The target is a ferritin family protein from Gammaproteobacteria. Its site is a helical surface where the hydrophobic F48, L51 and M133 lie among histidines and glutamates.

Target sequence: MIDDLERFLRLAAKLESDAADGYARLAEAMRADGHDEVAEMFAKFGEFSRLHLAEVQGLQSEELGREFDPRADDPQWPDAHSPENPLALAPLADITSRGAIDMALETERRACDFYSAVAGQTRSDRVQELAQMFAEEEGEHVEHLERWLERLDPQ

Starting binder, a 79-residue minibinder: MSEREIRRKAREIREMAREGYVEEAKEFAKEVAEENGISEEDLLAFASPYDGMDPTMILEAMALKLVVIVRERRLTASR

Predicted starting complex, target first:
């Protein structure tokens, strides 16, 4: 259970940083294979992750008096809702465009699930407020990717 | 405008958009940009890479880019 604002903001920053790095890797892989439209979409989602990271780091500065470097930080993930990002860790050799989109969708769903779980379980009003806001935005990203996937792979 | 204030206004823009008040959110974003010396032309340039995305996501990008610009200006001025 995440009731501590500092722990929440450190976890959120790491989640967003890992997503940004993962989207950059996907964009490069798709561009190298000539999937320019898919690559551009991943670059845009990477930009959203970087914008969210900047927002979280601003909150760290305001609320905690310092910013944490998410690449050097090791906040402890709750067991039940680990947002370990498959995008940042998975090998991308020979990945197809459909496989890349599936990984992106899984990443956004994990982010949405993480923030939603925190919002529903935390005893901190401040953590609940922030987690709810972040969950809503990640949910919109999930819906957008789902619609985009249907356009590229109609049933 | 302070970083705290711009983050609060950026949150308001995004909440308005999610509640269906997209045009009101755009107008508020223009007011916030003007208060911070960001022209309407520059604000619209923040949105153009996201043309074709949902209006709420476009406004999300616009609002967060305003926050980034204000934060970067303060960090540079503080050095």
């Amino acid at each position: 259970m995440i009731d501590d604002l500092e722990r929440f903001l450190r976890l959120a920053a790491k989640l967003e940083s890992d997503a940004a790095d993962g989207y950059a890797r996907l964009a490069e892989a798709m561009r190298a294979d000539g999937h320019d439209e898919v690559a551009e979409m991943f670059a845009k989602f990477g930009e959203f992750s970087r914008l969210h990271l900047a927002e979280v780091q601003g909150l760290q500065s305001e609320e905690l008096g310092r910013e944490f470097d998410p690449r050097a930080d090791d906040p402890q993930w709750p067991d039940a809702h680990s947002p370990e990002n498959p995008l940042a860790l998975a090998p991308l050799a020979d990945i197809t465009s459909r496989g890349a989109i599936d990984m992106a969708l899984e990443t956004e769903r994990r982010a949405c699930d993480f923030y939603s779980a925190v919002a529903g379980q935390t005893r901190s009003d401040r953590v609940q407020e922030l987690a709810q806001m972040f969950a809503e935005e990640e949910g919109e990203h999930v819906e957008h990717l789902e619609r985009w996937l249907e356009r590229l792979d109609p049933q | 405008m302070s970083e705290r204030e711009i983050r609060r206004k950026a949150r308001e823009i995004r909440e308005m958009a999610r509640e269906g008040y997209v045009e009101e959110a755009k107008e508020f974003a223009k007011e916030v940009a003007e208060e911070n010396g960001i022209s309407e032309e520059d604000l619209l340039a923040f949105a153009s890479p996201y043309d074709g995305m949902d209006p709420t996501m476009i406004l999300e990008a616009m609002a967060l880019k305003l926050v980034v610009i204000v934060r970067e200006r303060r960090l540079t001025a503080s050095r």

All structures and binding effects here are computed, not measured. The binder meets the site with helix 1, helix 4 and the loop before helix 4. Every replacement is in the binder, and the partners it touches are target residues. Each mutant is built on the reference, the best design so far.

## Mutant 1

The replacements are Y to D at position 50, a loop residue resting on target K44 and F48, and K to L at position 65, which lies against L51 from helix 4. With both in place, predicted binding is much weaker than for the reference. D50 finds no steady partner and L65 only grazes L51. Aspartate probably covers F48 poorly compared with a ring.

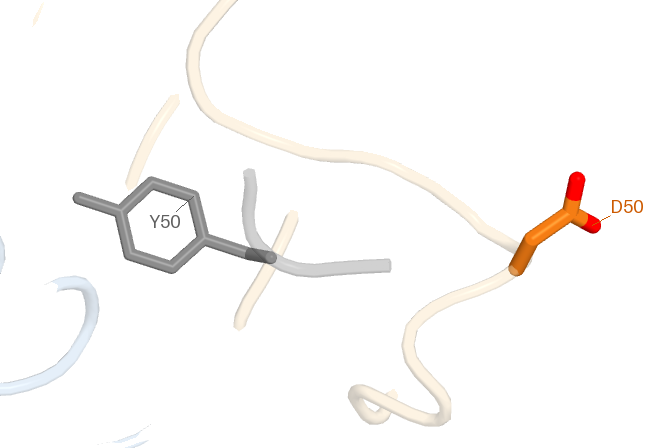
Y to D at position 50, with the old binder overlaid on the new pose, the old side chain gray and the new orange; no target residue (blue in other close-ups) is near enough to draw. In every panel, a dashed line is a polar contact in that particular model; the description keeps to bonds found in a majority of the models.

## Mutant 2

M to W at position 53 alters a loop contact with target K44, F45, F48 and H144. E to H at position 60 alters a helix 4 residue that touches F48 and E137 and hydrogen-bonds to H52 and H141. Affinity will probably fall sharply. W53 adds M41, but H60 keeps the bond to H52 without the one to H141, which may outweigh the extra packing.

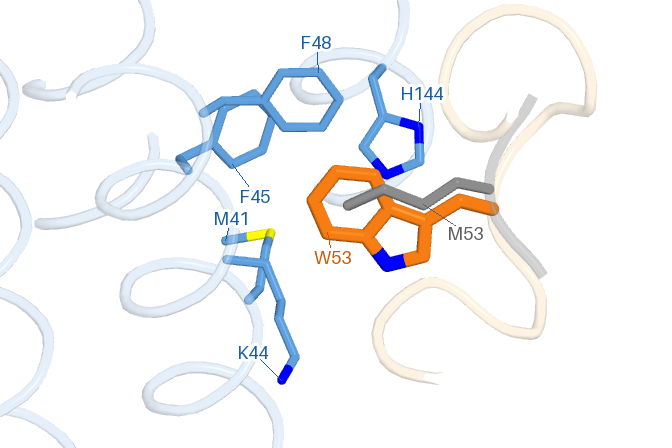
M to W at position 53, with target M41, K44, F45, F48 and H144.

## Mutant 3

R to M at position 18 removes helix 1's salt bridge partner for target E136 and E137, and E to H at position 60 again alters the histidine contact. The binder is predicted to underperform the reference badly. The pose shifts, M18 merely brushes E143, and H60 bonds to E140 instead of the histidines. Losing both polar anchors plausibly lets the binder slide.

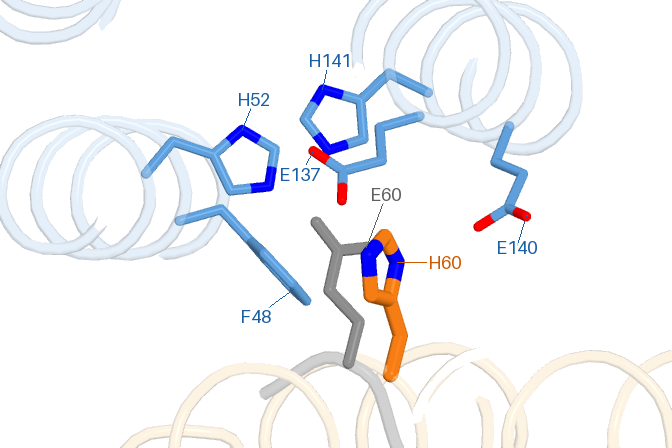
E to H at position 60, with target F48, H52, E137, E140 and H141.

## Mutant 4

This mutant combines R to V at position 4, E to D at 60, A to G at 61 and L to I at 64. R4 pairs with target E62, E60 bonds to the histidines, A61 touches F48, and L64 lies across L51, H52 and E55. Predicted target engagement is greatly reduced. No reliable pose emerges, so contacts cannot explain the loss, though glycine may loosen helix 4.

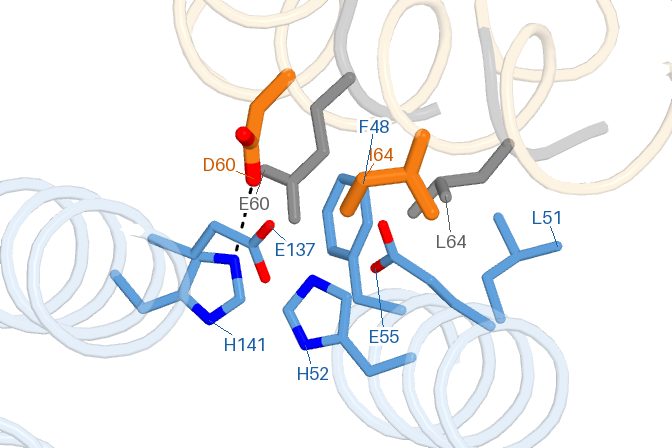
E to D at position 60 and L to I at 64, with target F48, L51, H52, E55, E137 and H141.

## Mutant 5

R to N at position 4 and R to H at position 14 replace helix 1 arginines that pair with target E62 and with E55 and E137, respectively. Modelled binding moves far downward. N4 hydrogen-bonds to E62 and H14 to E140. These shorter, largely neutral groups seem poor substitutes for salt bridges on an acidic surface.

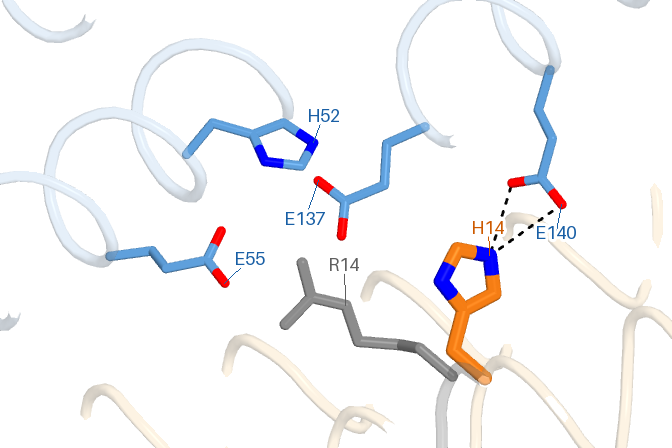
R to H at position 14, with target H52, E55, E137 and E140.

## Mutant 6

R to L at position 7 changes a helix 1 residue that lies over target G58 and L59 and pairs with E62. It comes with E to D at position 60, the histidine contact. Predicted binding is weaker than for the reference. L7 rests on E55, G58 and L59, while D60 bonds to neither histidine. Aspartate is likely too short to reach them.

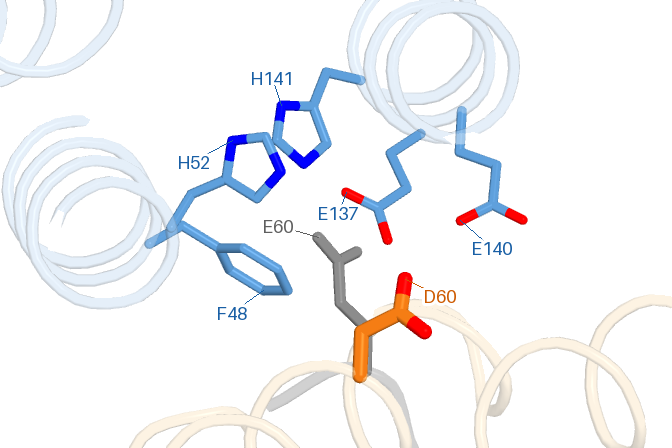
E to D at position 60, with target F48, H52, E137, E140 and H141.

## Mutant 7

The replacements are R to K at position 14, which bridges target E55 and E137, and Y to F at position 50, on K44 and F48. Affinity is expected to decrease. K14 keeps both bridges and F50 adds E47, so the direct contacts offer no explanation. Elsewhere, binder R18 loses its bridge to E137, perhaps reflecting a small change in seating.

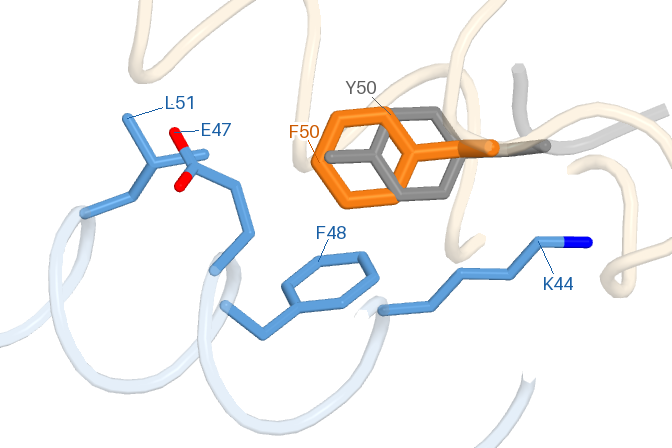
Y to F at position 50, with target K44, E47, F48 and L51.

## Mutant 8

R to K at position 14 returns, with M to L at 53, A to G at 61 and K to S at 65. R14 bridges target E55 and E137, M53 and A61 touch F48, and K65 touches L51. The binder is predicted to fall far short of the reference. K14 loses E55, L53 leaves F45 and F48, and G61 and S65 hardly reach the target. Thinner coverage of F48 and L51 is a likely cause.

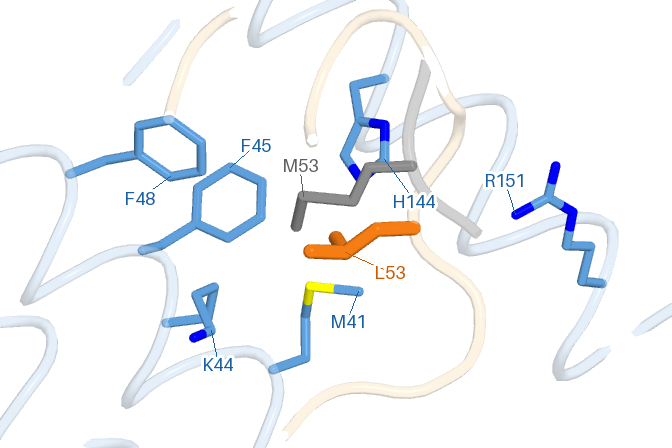
M to L at position 53, with target M41, K44, F45, F48, H144 and R151.

## Mutant 9

R to L at position 7, over target G58, L59 and E62, is paired with M to L at position 53, against K44, F45, F48 and H144. Predicted target engagement improves, and this mutant becomes the reference. L7 spans E55, G58, L59 and E62, while L53 touches M41, F48 and H144. Leucine may fit the nonpolar patch at G58 and L59 well enough to offset the lost salt bridge. Each replacement has also appeared in a poorer mutant, so context matters and neither earns sole credit.

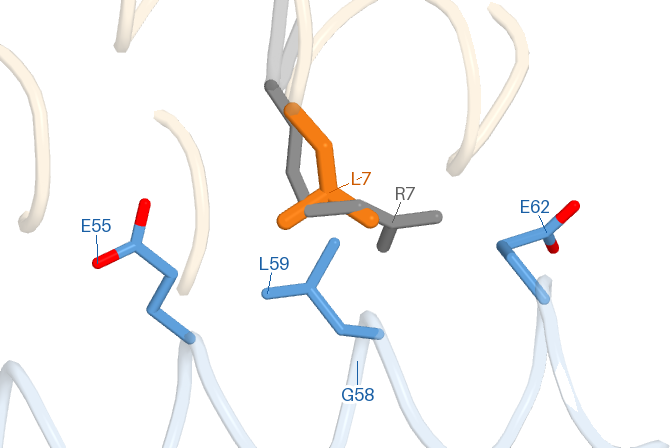
R to L at position 7, with target E55, G58, L59 and E62.

## Mutant 10

Here the replacements are R to V at position 4, L to F at 7, E to R at 60 and L to Y at 64. R4 and L7 meet the target around E62, while E60 and L64 flank H52. Modelled binding drops steeply, with no dependable pose. Added bulk and the reversed charge are possible causes that cannot be separated.

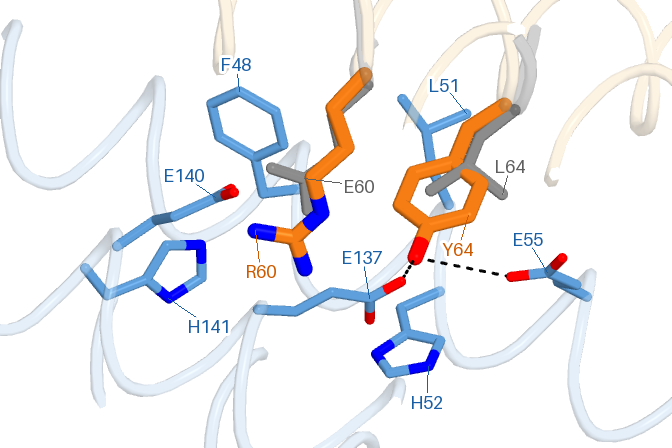
E to R at position 60 and L to Y at 64, with target F48, L51, H52, E55, E137, E140 and H141.

## Mutant 11

R to A at position 11 joins E to T at 60, V to I at 68 and R to T at 71. R11 meets target E129 and M133, E60 holds the histidines, V68 grazes L51 and A54, and R71 pairs with E67. Predicted binding is far weaker than for the reference. The pose is unresolved, possibly because the shorter side chains give up anchors on both helices.

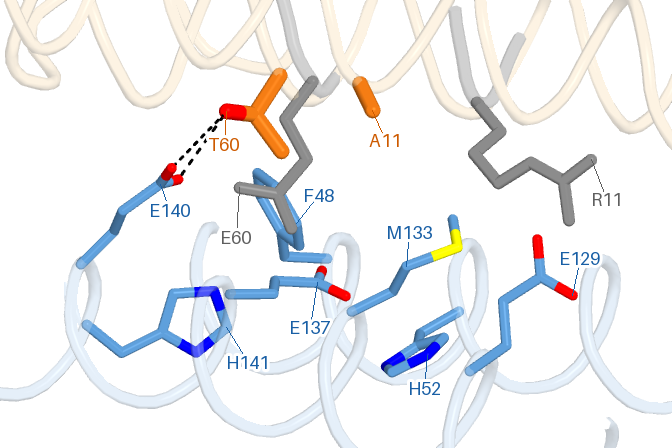
E to T at position 60 and R to A at 11, with target F48, H52, E129, M133, E137, E140 and H141.

## Mutant 12

A to W at position 61 and K to L at position 65 alter the helix 4 contacts with target F48 and L51, respectively. Affinity will probably decrease greatly. No credible pose forms. Tryptophan may be too large here, but L65 also appears in the poorly rated first mutant.

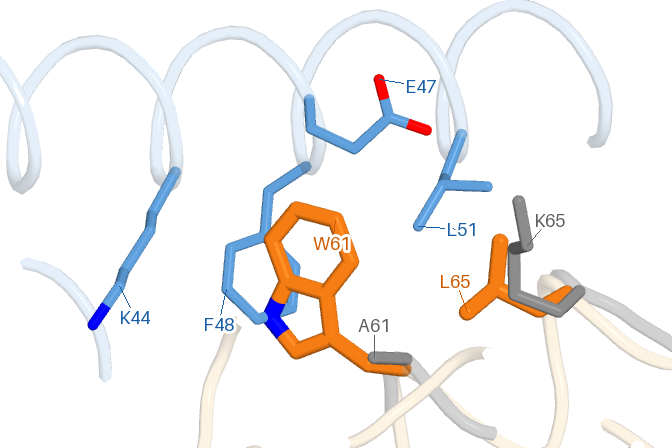
A to W at position 61 and K to L at 65, overlaid on the earlier pose, with target K44, E47, F48 and L51.

## Mutant 13

R to Y at position 14, the partner of target E55 and E137, accompanies E to D at position 60, the partner of H52 and H141. The binder is predicted to underperform the reference. Y14 lies against E137 and hydrogen-bonds to E140, while D60 again misses the histidines. The new bond probably cannot repay the lost polar contacts.

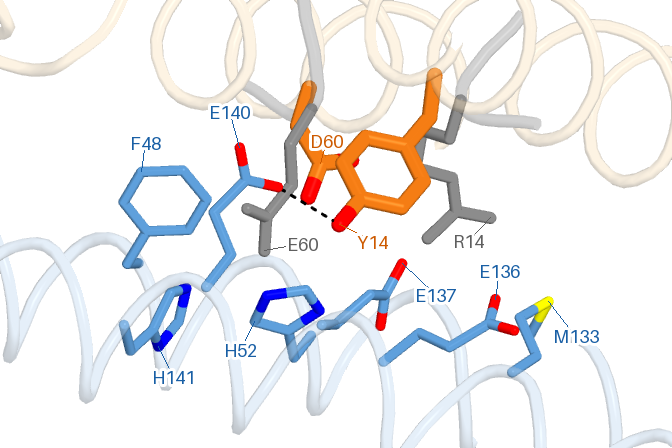
E to D at position 60 and R to Y at 14, with target F48, H52, M133, E136, E137, E140 and H141.

## Mutant 14

This mutant carries R to F at position 11, E to R at 15, D to P at 54 and A to F at 61. R11 meets target E129 and M133 but sits near the like-charged R126, and E15 has no steady partner. D54 pairs with R147, and A61 touches F48.

Predicted target engagement improves, making this the new reference. F11 lies on E129, L130 and M133, and F61 covers both F48 and L51, whereas R15 and P54 make only glancing contact. Better hydrophobic coverage and relief of the repulsion from R126 are plausible reasons, though no replacement is tested alone.

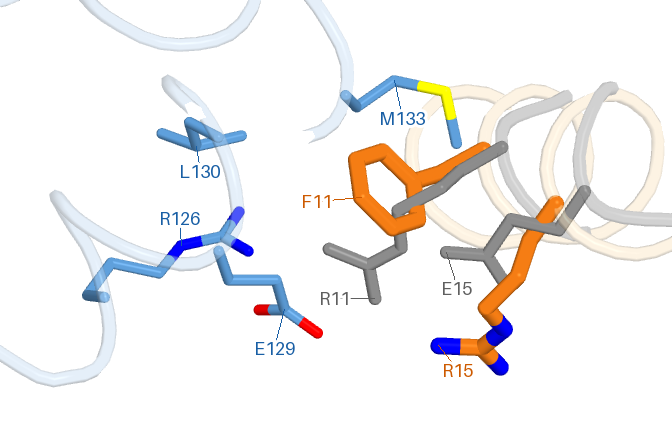
R to F at position 11 and E to R at 15, with target R126, E129, L130 and M133.

## Mutant 15

R to L at position 14 removes the charge facing target E55 and E137, and E to K at position 60 reverses the one facing H52 and H141. Modelled binding moves sharply downward, and no pose is trustworthy. Lysine cannot accept hydrogen bonds as glutamate does, which may matter alongside the loss of R14.

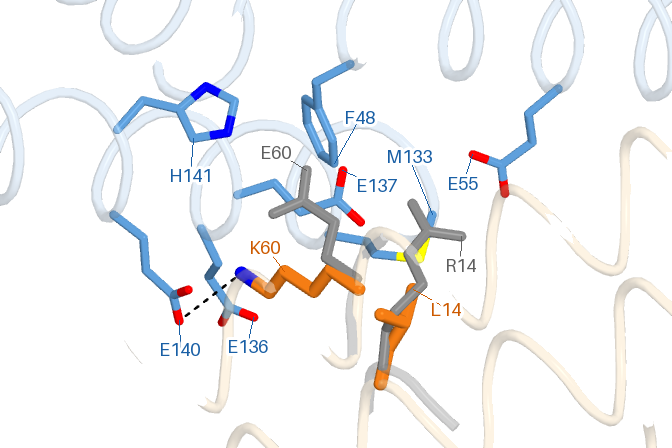
E to K at position 60 and R to L at 14, with target F48, E55, M133, E136, E137, E140 and H141.

## Mutant 16

The replacements are E to F at position 3, R to H at 18, G to A at 52 and L to T at 64. Binder E3 grazes target G58 and S61, and G52 grazes H144. R18 now pairs with E140, and L64 covers L51, H52 and E55.

Predicted binding is much weaker than for the reference. F3 settles on G58 and E62, A52 changes little, and T64 gains a hydrogen bond to H52. However, H18 forms no salt bridge and binder L7 loses E55 and G58, which may outweigh those gains.

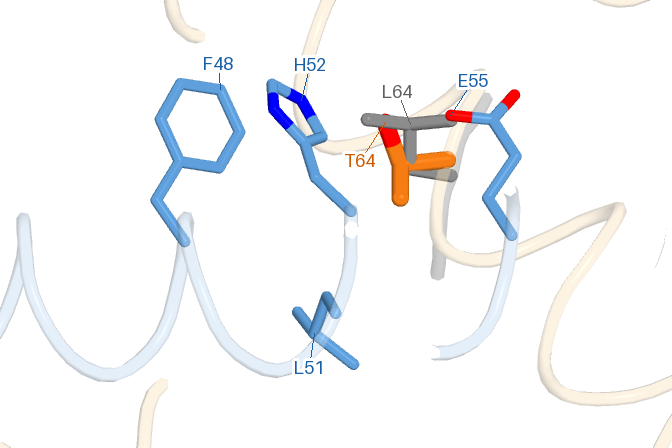
L to T at position 64, with target F48, L51, H52 and E55.

## Mutant 17

P to R at position 49 changes a loop residue whose backbone bonds to target K44, and L to T at position 53 changes the contact with F48 and H144. Affinity is expected to decrease. R49 keeps the backbone bond and adds a salt bridge to E47, but T53 loses F48 and scarcely reaches H144. Threonine is probably too small and polar for this spot.

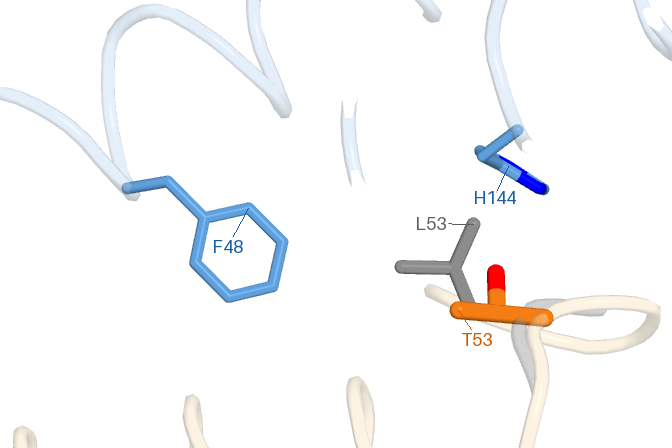
L to T at position 53, with target F48 and H144.

## Mutant 18

L to Y at position 7 enlarges the residue over target G58 and L59, and R to D at position 14 reverses the charge facing E55 and E137. The binder is predicted to underperform the reference by a wide margin. With no convincing pose, the reason is uncertain, but repulsion between D14 and the glutamates is plausible.

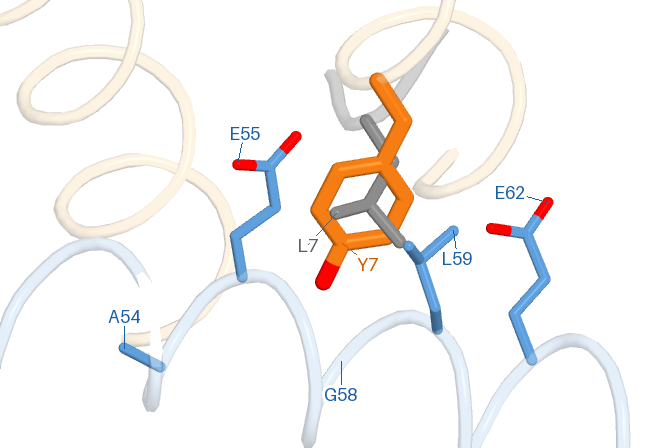
L to Y at position 7, with target A54, E55, G58, L59 and E62.

## The resulting design

Mutant 14 is the best overall, with a confidently modelled interface and far better predicted binding than the start. It carries L7 and L53 from mutant 9, plus F11, R15, P54 and F61.

Final sequence: MSEREILRKAFEIRRMAREGYVEEAKEFAKEVAEENGISEEDLLAFASPYDGLPPTMILEFMALKLVVIVRERRLTASR

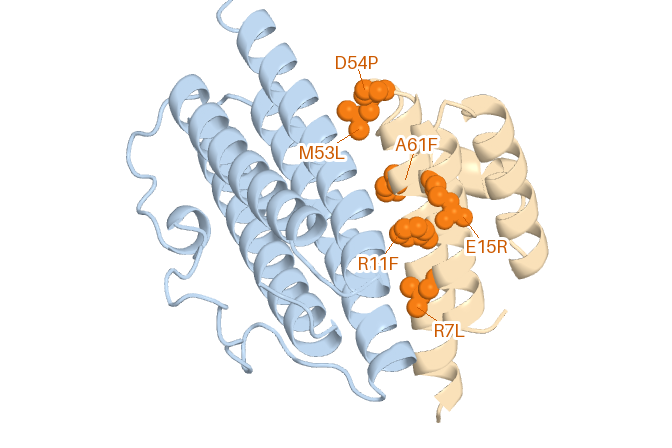
The final complex, with the target pale blue, the binder pale orange and side chains that differ from the start as orange spheres.

Because replacements always come in groups, preferences at single positions are inferences. The predictions favor hydrophobic coverage of target F48 and L51, supplied by binder Y50, L53, M57, F61 and L64. On helix 1, they favor leucine at position 7 over target G58 and L59, and phenylalanine at 11 over L130 and M133.

They also favor arginine at binder positions 14 and 18, facing the target's glutamates, and glutamate at 60, reaching H52 and H141. Every mutant that alters one of these positions is predicted to bind less well, even with a conservative replacement. The predictions argue against negative charge at 14, small polar residues at 50 or 53, glycine or tryptophan at 61, and aromatic rings at 7. New contacts appear unlikely to help when existing anchors are lost with them.